# Minibinder against a NUDIX domain-containing protein from Legionella israelensis

The target is a NUDIX domain-containing protein from Legionella israelensis.

Target sequence: MLRFESLIIFATKPKILLQRRPEHYGACPGYTCEFGGKIEIGETPDNALVRELKEELGAIVQMKDVIKLGAITEQMSQHKDLIYTYFWHDRYDTITGCYEGEPVFFECAGDVLDLKKITDALWWLIPRCKDRGLIK

Starting design: MSEEEFAKNGGKAVGFDIDFEKKEIVLLERKRGKKPRRKKLKLSDEQVDLFKLFKEFVSRGFDLDDEEEVKRAKKAAKEVMELIREFIKES

Co-folded model of the target and the binder:
């Protein structure tokens, strides 16, 4: 079945914000991952992004601060999901917390890519954001 | 996927970019520890029309009451996924 998911990577100046999954999680325990989720029935990918970041971070996302990075599939979900990818700059410091995982901050793309446990989507998101000059 | 299976087989994503003026799709594979792999394909006029329509539907959402709109959007998604599957098989 084809599904839509929103994935996000974002940087508050100058840092990349990701989350670390708790070690007790059933799926990908201890992994560093982006912020995202399922696209609900009748929901656009953009609306899912806004909703999920509000839920996960308390964020107030304005689409003018969002850069669309294209759509992907990933091996982790056996290439069954179509995943819309975004970069968001929290320009106005709207984030209130990190309510599902432990927030982690990185200075540059290399620091993320050197980690042992990252999601497949980060292998797309991080180099793409670096190549476009959105992160160091 | 279990943590052990992910560690062995994870670290791969496949994305795409469409150039509607050139009628081309570029498929890009990023894999842990490997250089990126690219393939450029020409698109038929029918594929260009389908992919433009799909992009528009994603941007403004689906009208669930318009069965032809939903059907065309599903056809476009299926065709993109087929291109990706063929690209994956080649590696």
């Amino acid at each position: 079945m084809l599904r839509f998911e929103s994935l996000i990577i974002f940087a508050t100046k100058p840092k990349i914000l990701l989350q670390r999954r708790p070690e007790h999680y059933g799926a990908c325990p201890g992994y560093t991952c982006e912020f995202g989720g399922k696209i609900e029935i009748g929901e656009t990918p953009d609306n899912a992004l806004v909703r999920e970041l509000k839920e996960e971070l308390g964020a107030i996302v304005q689409m003018k601060d969002v850069i669309k990075l294209g759509a992907i599939t990933e091996q982790m979900s056996q290439h069954k999901d179509l995943i819309y990818t975004y970069f968001w700059h929290d320009r106005y410091d709207t984030i209130t917390g990190c309510y599902e995982g432990e927030p982690v901050f990185f200075e540059c793309a290399g620091d993320v890519l050197d980690l042992k446990k990252i999601t497949d989507a980060l292998w797309w998101l991080i180099p793409r954001c670096k190549d476009r000059g959105l992160i160091k | 996927m279990s943590e052990e299976e992910f560690a062995k087989n994870g670290g791969k994503a496949v994305g795409f970019d469409i150039d509607f003026e050139k009628k081309e799709i570029v498929l890009l594979e990023r894999k842990r520890g490997k250089k990126p792999r690219r393939k450029k394909l020409k698109l038929s006029d029918e594929q260009v029309d389908l992919f433009k329509l799909f992009k528009e539907f994603v941007s403004r959402g689906f009208d669930l009451d318009d069965e032809e709109e939903v059907k065309r959007a599903k056809k476009a998604a299926k065709e993109v996924m087929e291109l990706i599957r063929e690209f994956i098989k080649e590696s």

Every structure and every binding effect described here is computed, not measured.

## 1. Ala13 to Gly, Val14 to Asn, Arg32 to Asn, Arg60 to Glu

The starting design is the first baseline. Four mutations go in together. On the binder's first strand, Ala13 packs against the target's Trp124, and Val14 pairs backbone to backbone with the target's Thr73. In a loop, Arg32 lies against Trp123 and its side chain hydrogen-bonds to the backbone of Leu115. Arg60, on the second helix, only brushes Thr44.

Consider the four together: relative to the baseline, the predicted affinity of this binder for the target is lowered, and by a large margin. The model finds no dependable placement for any of the four new residues, so their contacts cannot be read. One plausible cost is the exchange of a long, charged Arg for a short Asn beside Trp123, but the step does not separate the mutations. The baseline stays as it was.

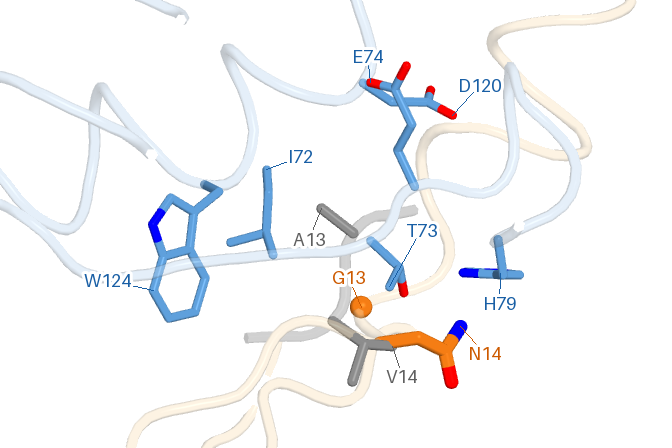
Close-up of Val14 to Asn and Ala13 to Gly, with the variant laid onto the earlier design's pose, the old side chains gray, the new ones orange, and the target's Ile72, Thr73, Glu74, His79, Asp120 and Trp124 blue. Throughout, dashed lines are the polar contacts of just the one model drawn; the text follows the consensus of the predictions, so the two can differ.

## 2. Phe6 to Tyr, Asn9 to Lys, Phe16 to Val, Arg60 to Lys

Phe6, on the first helix, packs against the target's Tyr31, Met76, Ile118, Thr119 and Asp120. Asn9, further along that helix, grazes Gln75. Phe16, on the first strand, covers Ala71 and Leu82, while Arg60 sits lightly by Thr44.

The binder is altered by all four mutations at once, and its modelled grip on the target is thereby tightened. Tyr6 now packs only on Tyr31. The backbone of Lys9 hydrogen-bonds to Gln75, Val16 pairs through its backbone with Ala71, and Lys60 stays loosely near Thr44. The binder's Arg32 shifts its side-chain hydrogen bond from the backbone of Leu115 to that of Lys116. The added backbone bonds may outweigh the lost aromatic packing, though no single mutation can be credited. All four carry forward into the new baseline.

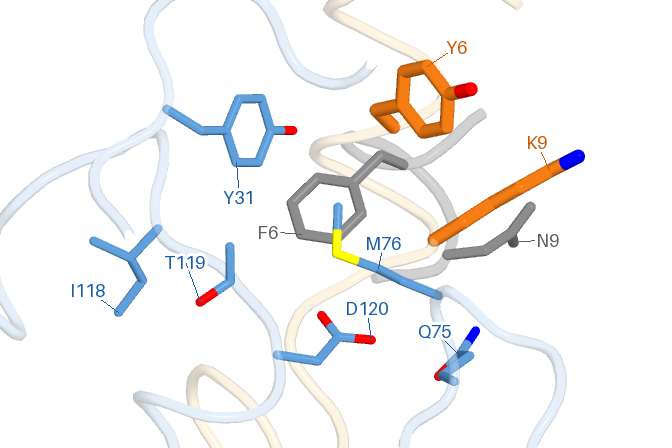
Close-up of Phe6 to Tyr and Asn9 to Lys, with the target's Tyr31, Gln75, Met76, Ile118, Thr119 and Asp120.

## 3. Arg30 to Tyr

Arg30, on the binder's second strand, packs against the target's Trp123, Trp124 and Pro127 and forms a salt bridge with Asp131.

Within the binder, the Arg30 to Tyr change is predicted to decrease its affinity for the target. Tyr30 keeps all three packing contacts and adds one with Arg128, but the salt bridge is gone. Nearby, the binder's Leu28 takes up packing on Trp124 as Ala13 gives it up. The likely reason is charge: Tyr can lie against the tryptophans but cannot answer the negative Asp131. Arg30 stays in the baseline.

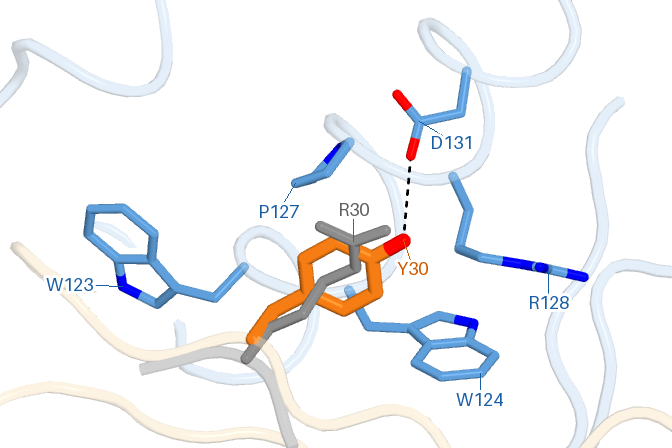
Close-up of Arg30 to Tyr, with the target's Trp123, Trp124, Pro127, Arg128 and Asp131.

## 4. Gly15 to Ala

Gly15 lies in the middle of the binder's first strand, with only light contact to the target's Ala71, Ile72 and Trp124.

The Gly15 to Ala variant is expected to bind the target less tightly than the baseline. Ala15 does pack against Trp124, but the surroundings suffer: the binder's Asp17 loses its salt bridge with Arg128, and Arg30 loses its packing on Trp123 and Pro127. Even one extra methyl group is probably too bulky here. Gly15 remains.

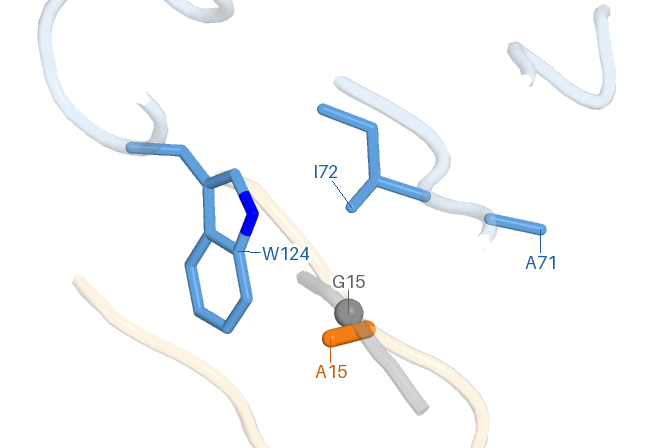
Close-up of Gly15 to Ala, with the target's Ala71, Ile72 and Trp124.

## 5. Glu3 to Asp, Val16 to Tyr, Phe51 to Tyr, Ile88 to Val

Glu3, near the start of the first helix, forms a salt bridge with the target's Lys117. Val16 pairs through its backbone with Ala71. Phe51, on the second helix, has no lasting contact with the target, and Ile88, on the third helix, packs on His79.

Predicted affinity for the variant with these four mutations stays about the same. Asp3 comes only loosely near Pro29 and Tyr31, and the salt bridge with Lys117 disappears. Tyr16 keeps the backbone pairing and adds packing on Ala71. Tyr51 still finds no partner, and Val88 holds His79 as Ile did. Elsewhere, the binder's Met81 gains packing on Asp81, while its Asp17 loses Arg128. Small gains and losses may cancel, Asp being shorter than Glu. None of the mutations is carried forward.

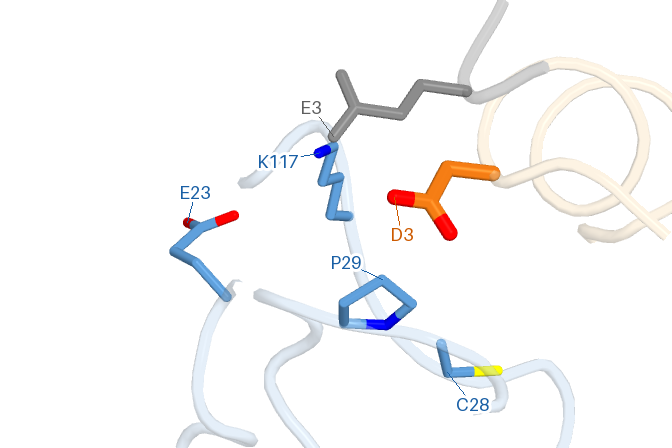
Close-up of Glu3 to Asp, with the target's Glu23, Cys28, Pro29 and Lys117.

## 6. Arg32 to Phe

In the baseline, Arg32 packs on the target's Trp123 while its side chain hydrogen-bonds to the backbone of Lys116.

Consider Arg32 to Phe: relative to the baseline, the computed affinity of this binder for the target is lowered. Phe32 still packs on Trp123, but the hydrogen bond is lost. As in step 3, the binder's Leu28 gains contact with Trp124 and Ala13 loses it. An aromatic ring can replace the packing but not the polar contact, which probably accounts for the drop. Arg32 stays.

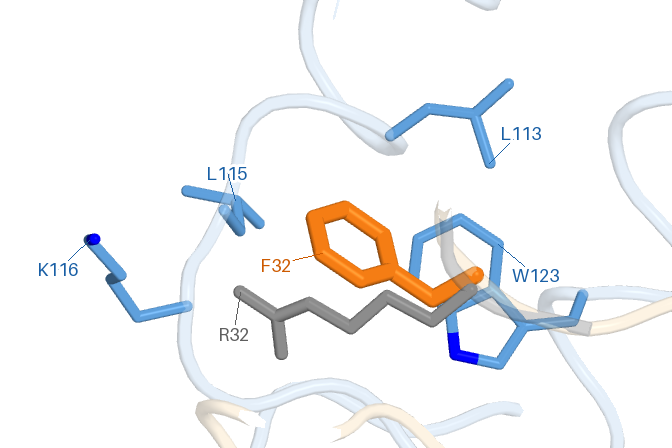
Close-up of Arg32 to Phe, with the target's Leu113, Leu115, Lys116 and Trp123.

## 7. Val14 to Phe, Arg30 to Met, Gly61 to Gln, Met81 to Tyr

Val14 pairs through its backbone with the target's Thr73. Arg30 holds Trp123, Trp124, Pro127 and Asp131. Gly61, in a loop, skims Thr44, and Met81, on the third helix, packs on Thr73 and Lys80.

The binder is altered at these four sites, and its predicted grip on the target is thereby loosened severely. The new side chains have no trustworthy position in the model, so there are no new contacts to compare. Met30 has no charge with which to meet Asp131, which may be part of the loss, but the four effects cannot be untangled. The baseline is unchanged.

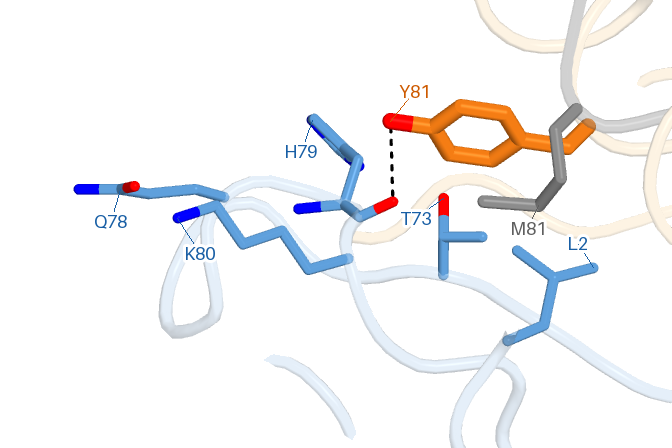
Close-up of Met81 to Tyr, with the target's Leu2, Thr73, Gln78, His79 and Lys80.

## 8. Phe62 to Gln

Phe62 sits in the loop after the binder's second helix and makes no lasting contact with the target.

Within the binder, the Phe62 to Gln change is predicted to increase its affinity for the target by a large margin. Gln62 itself makes only light contact with Leu2, Ile39, Glu40 and Ile41. Other binder residues shift: Tyr6 packs on Asp120, Leu28 packs on Trp124, and Arg32 adds a side-chain hydrogen bond to the backbone of Leu115. Against that, Glu3 loses Lys117, and the backbones of Lys9 and Gly11 lose their hydrogen bonds to Gln75 and Asp120. These contacts do not explain so large a gain. A polar side chain may simply suit this loop better than an unpartnered aromatic one. Gln62 joins the baseline.

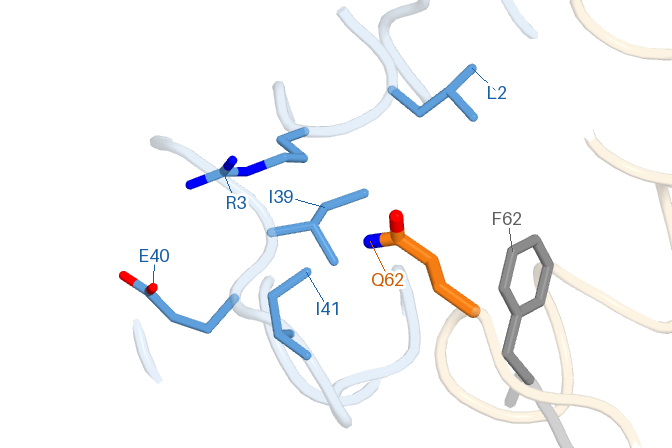
Close-up of Phe62 to Gln, with the target's Leu2, Arg3, Ile39, Glu40 and Ile41.

## 9. Ala77 to Val

Ala77, on the binder's third helix, lightly touches the target's Leu2.

The Ala77 to Val variant is predicted to bind the target far less tightly than the baseline. Val77 packs more fully on Leu2, and the binder's Phe57 gains the target's Phe4. In exchange, Val58 loses Pro45, Gly61 loses its backbone pairing with Gly42, and Met81 loses Lys80. The extra bulk probably disturbs the neighboring contacts. Ala77 stays.

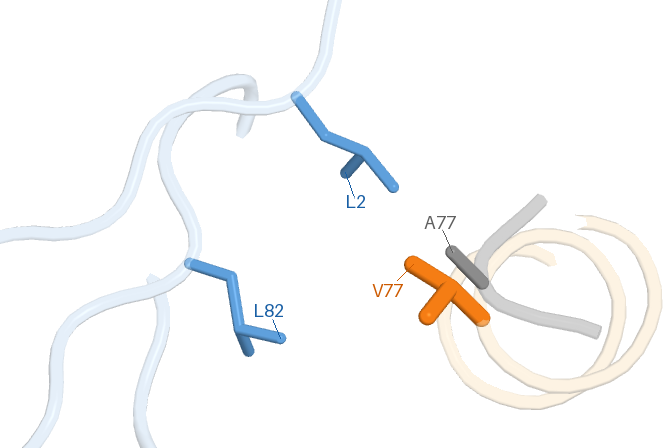
Close-up of Ala77 to Val, with the target's Leu2 and Leu82.

## 10. Met81 to Lys

Met81 packs on the target's Thr73 and Lys80 from the binder's third helix.

Predicted affinity for the Met81 to Lys variant stays about the same. The side chain of Lys81 hydrogen-bonds to the backbone of Lys80 in place of the old packing, and the binder's Glu3 regains its salt bridge with Lys117. A polar contact seems to make up for the lost hydrophobic one. The baseline keeps Met81.

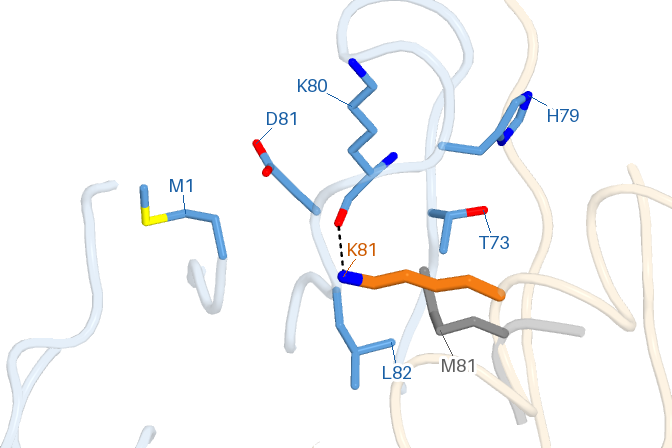
Close-up of Met81 to Lys, with the target's Met1, Thr73, His79, Lys80, Asp81 and Leu82.

## 11. Glu3 to Tyr

In the current baseline, Glu3 packs on the target's Pro29 and has no salt bridge with Lys117.

Consider Glu3 to Tyr: relative to the baseline, the modelled affinity of this binder for the target is raised. Tyr3 spreads over Ala27, Cys28, Pro29 and Tyr31, and its backbone hydrogen-bonds to Tyr31. The binder's Glu4 now forms a salt bridge with Lys117, Tyr6 hydrogen-bonds to Gln75, and Arg32 reaches the backbone of Lys116. A large aromatic side chain likely suits this patch better than a charged one. Tyr3 carries forward.

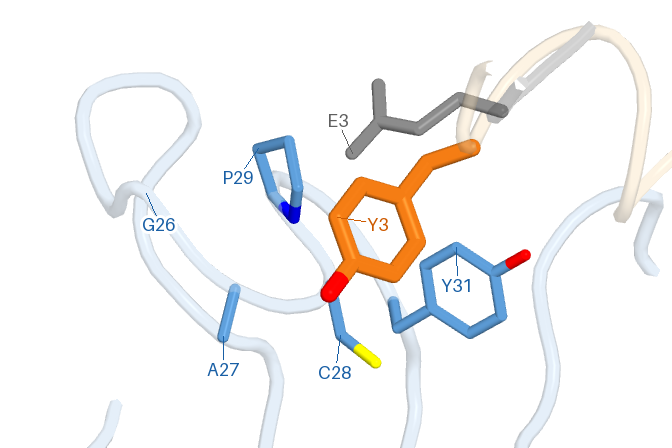
Close-up of Glu3 to Tyr, with the target's Gly26, Ala27, Cys28, Pro29 and Tyr31.

## 12. Tyr3 to Met, Lys12 to Ile, Ala13 to Tyr, Gln62 to Trp

Tyr3 has the contacts just described. Lys12, on the first strand, pairs through its backbone with the target's Gln75 and packs on Gln75 and His79. Ala13 lies lightly among Ile72, Thr73, Glu74, Asp120 and Trp124, and Gln62 now packs on Leu2.

The binder is altered by these four mutations, and its computed grip on the target is thereby greatly loosened. None of the replacements settles into a position that can be trusted. Placing a bulky Tyr where small Ala13 fits is one possible cause, but the mutations are not tested apart. The baseline stands.

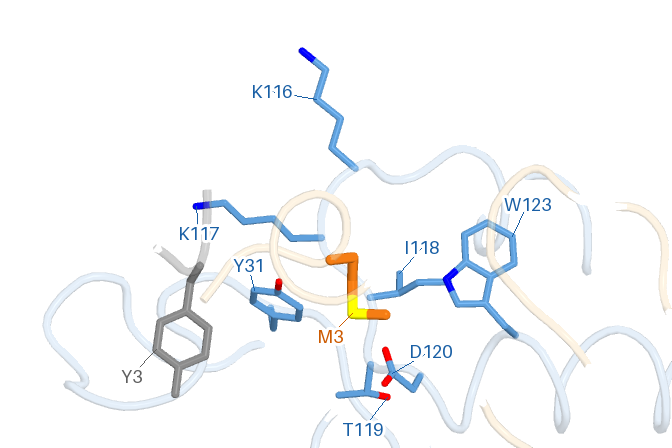
Close-up of Tyr3 to Met, with the variant laid onto the earlier design's pose and the target's Tyr31, Lys116, Lys117, Ile118, Thr119, Asp120 and Trp123.

## 13. Gln62 to Met

Gln62 packs on the target's Leu2 from its loop.

Within the binder, the Gln62 to Met change is predicted to decrease its affinity for the target. Met62 keeps no lasting contact with the target, not even with Leu2. As with Phe at this position, a hydrophobic side chain without a partner is probably a poor fit for the loop. Gln62 stays.

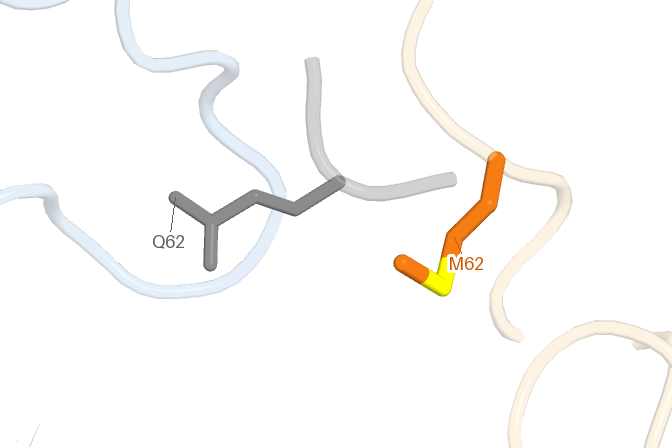
Close-up of Gln62 to Met, with the old binder laid onto the new pose and no target residue close enough to be drawn.

## 14. Ile84 to Met

Ile84, on the binder's third helix, packs on the target's Thr73.

The Ile84 to Met variant is expected to bind the target less tightly than the baseline. Met84 holds Thr73 and also reaches Ile72, and the binder's Val16 gains packing on Ala71. Meanwhile Tyr6 loses its packing on Gln75, and Gln62 loses Leu2. The longer Met may fit less neatly here, despite touching more. Ile84 remains.

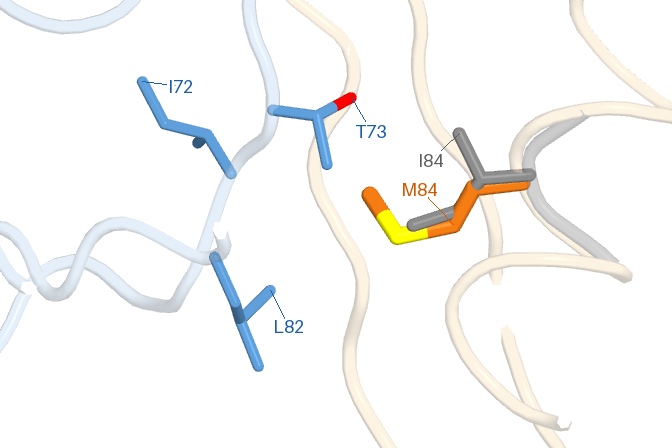
Close-up of Ile84 to Met, with the target's Ile72, Thr73 and Leu82.

## 15. Ile88 to Val

Ile88, near the end of the third helix, packs on the target's His79. The same mutation appears in step 5 alongside three others; here it is alone.

Predicted affinity for the Ile88 to Val variant stays about the same. Val88 still packs on His79, and the binder's Met81 gains contact with Asp81. The two side chains are both hydrophobic and close in size, which fits the small effect. The baseline keeps Ile88.

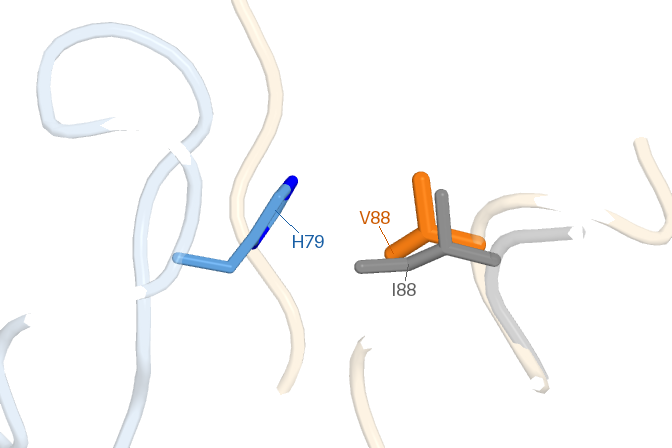
Close-up of Ile88 to Val, with the target's His79.

## 16. Gly15 to Val, Val16 to Phe, Arg30 to Tyr, Leu83 to Met

Gly15 lightly touches the target's Ala71, Ile72 and Trp124. Val16 pairs through its backbone with Ala71. Arg30 packs on Trp123, Trp124 and Pro127 and bridges to Asp131. Leu83, on the third helix, has no lasting contact with the target.

Consider the four together: relative to the baseline, the predicted affinity of this binder for the target is lowered by a large margin. Val15 packs on Ile72 and Trp124, and Phe16 packs on Ala71 and Leu82 but loses the backbone pairing. Tyr30 keeps the two tryptophans without Pro127 or Asp131, and Met83 still touches nothing steadily. The binder's Glu4 also loses Lys117, and Tyr6 its hydrogen bond to Gln75. Added bulk at position 15 and lost charge at position 30 probably both contribute, in line with steps 3 and 4, but their shares are unknown.

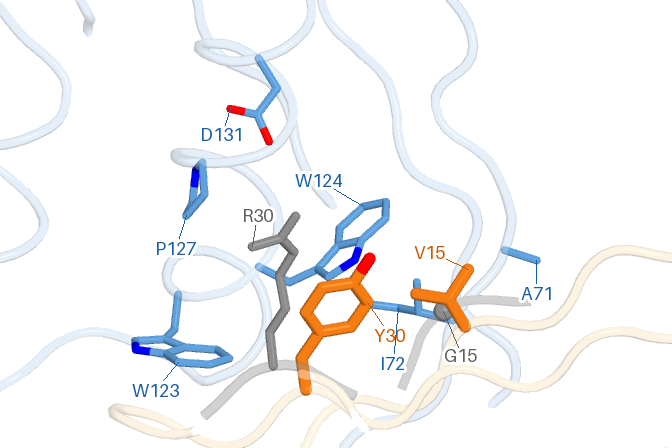
Close-up of Arg30 to Tyr and Gly15 to Val, with the target's Ala71, Ile72, Trp123, Trp124, Pro127 and Asp131.

## The best design

The best design is the baseline set at step 11. It combines the four mutations of step 2 with Phe62 to Gln and Glu3 to Tyr, and it is predicted to bind far more tightly than the starting design.

Final design: MSYEEYAKKGGKAVGVDIDFEKKEIVLLERKRGKKPRRKKLKLSDEQVDLFKLFKEFVSKGQDLDDEEEVKRAKKAAKEVMELIREFIKES

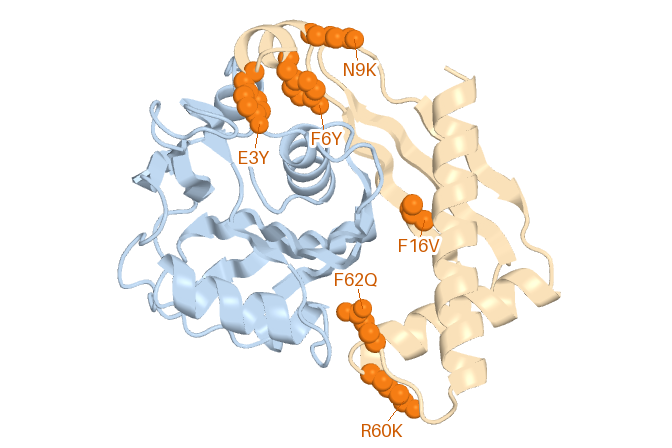
The whole final complex, with the target pale blue, the binder pale orange, and the side chains that differ from the start shown as orange spheres.

## What this target wants from a binder

The predictions favor a long, positively charged side chain at binder position 30, where Arg packs against the target's Trp123, Trp124 and Pro127 and also meets Asp131. Tyr alone there keeps the packing but is predicted to be weaker. Position 32 follows the same logic: Arg covers Trp123 and hydrogen-bonds to the backbone around Leu115 and Lys116, and Phe does only the first.

The first strand pairs through its backbone with the target's Gln75, Thr73 and Ala71, from binder positions 12, 14 and 16. Gly is favored at position 15, since even Ala is predicted to cost affinity. Position 16 is less certain, because Val and Tyr both appear in acceptable designs, but only alongside other mutations.

At position 3, a large aromatic side chain is favored over Glu against Ala27, Cys28, Pro29 and Tyr31. At position 62, polar Gln is favored over Phe and Met, though its contacts do not show why the gain over Phe is so large.

On the third helix, the predictions favor small Ala at 77 and Ile at 84. Position 88 accepts Ile or Val against His79, and position 81 accepts Met or Lys. What to avoid, then, is extra bulk at positions 15 and 77, loss of the charged Arg at 30 or 32, and a hydrophobic side chain at 62.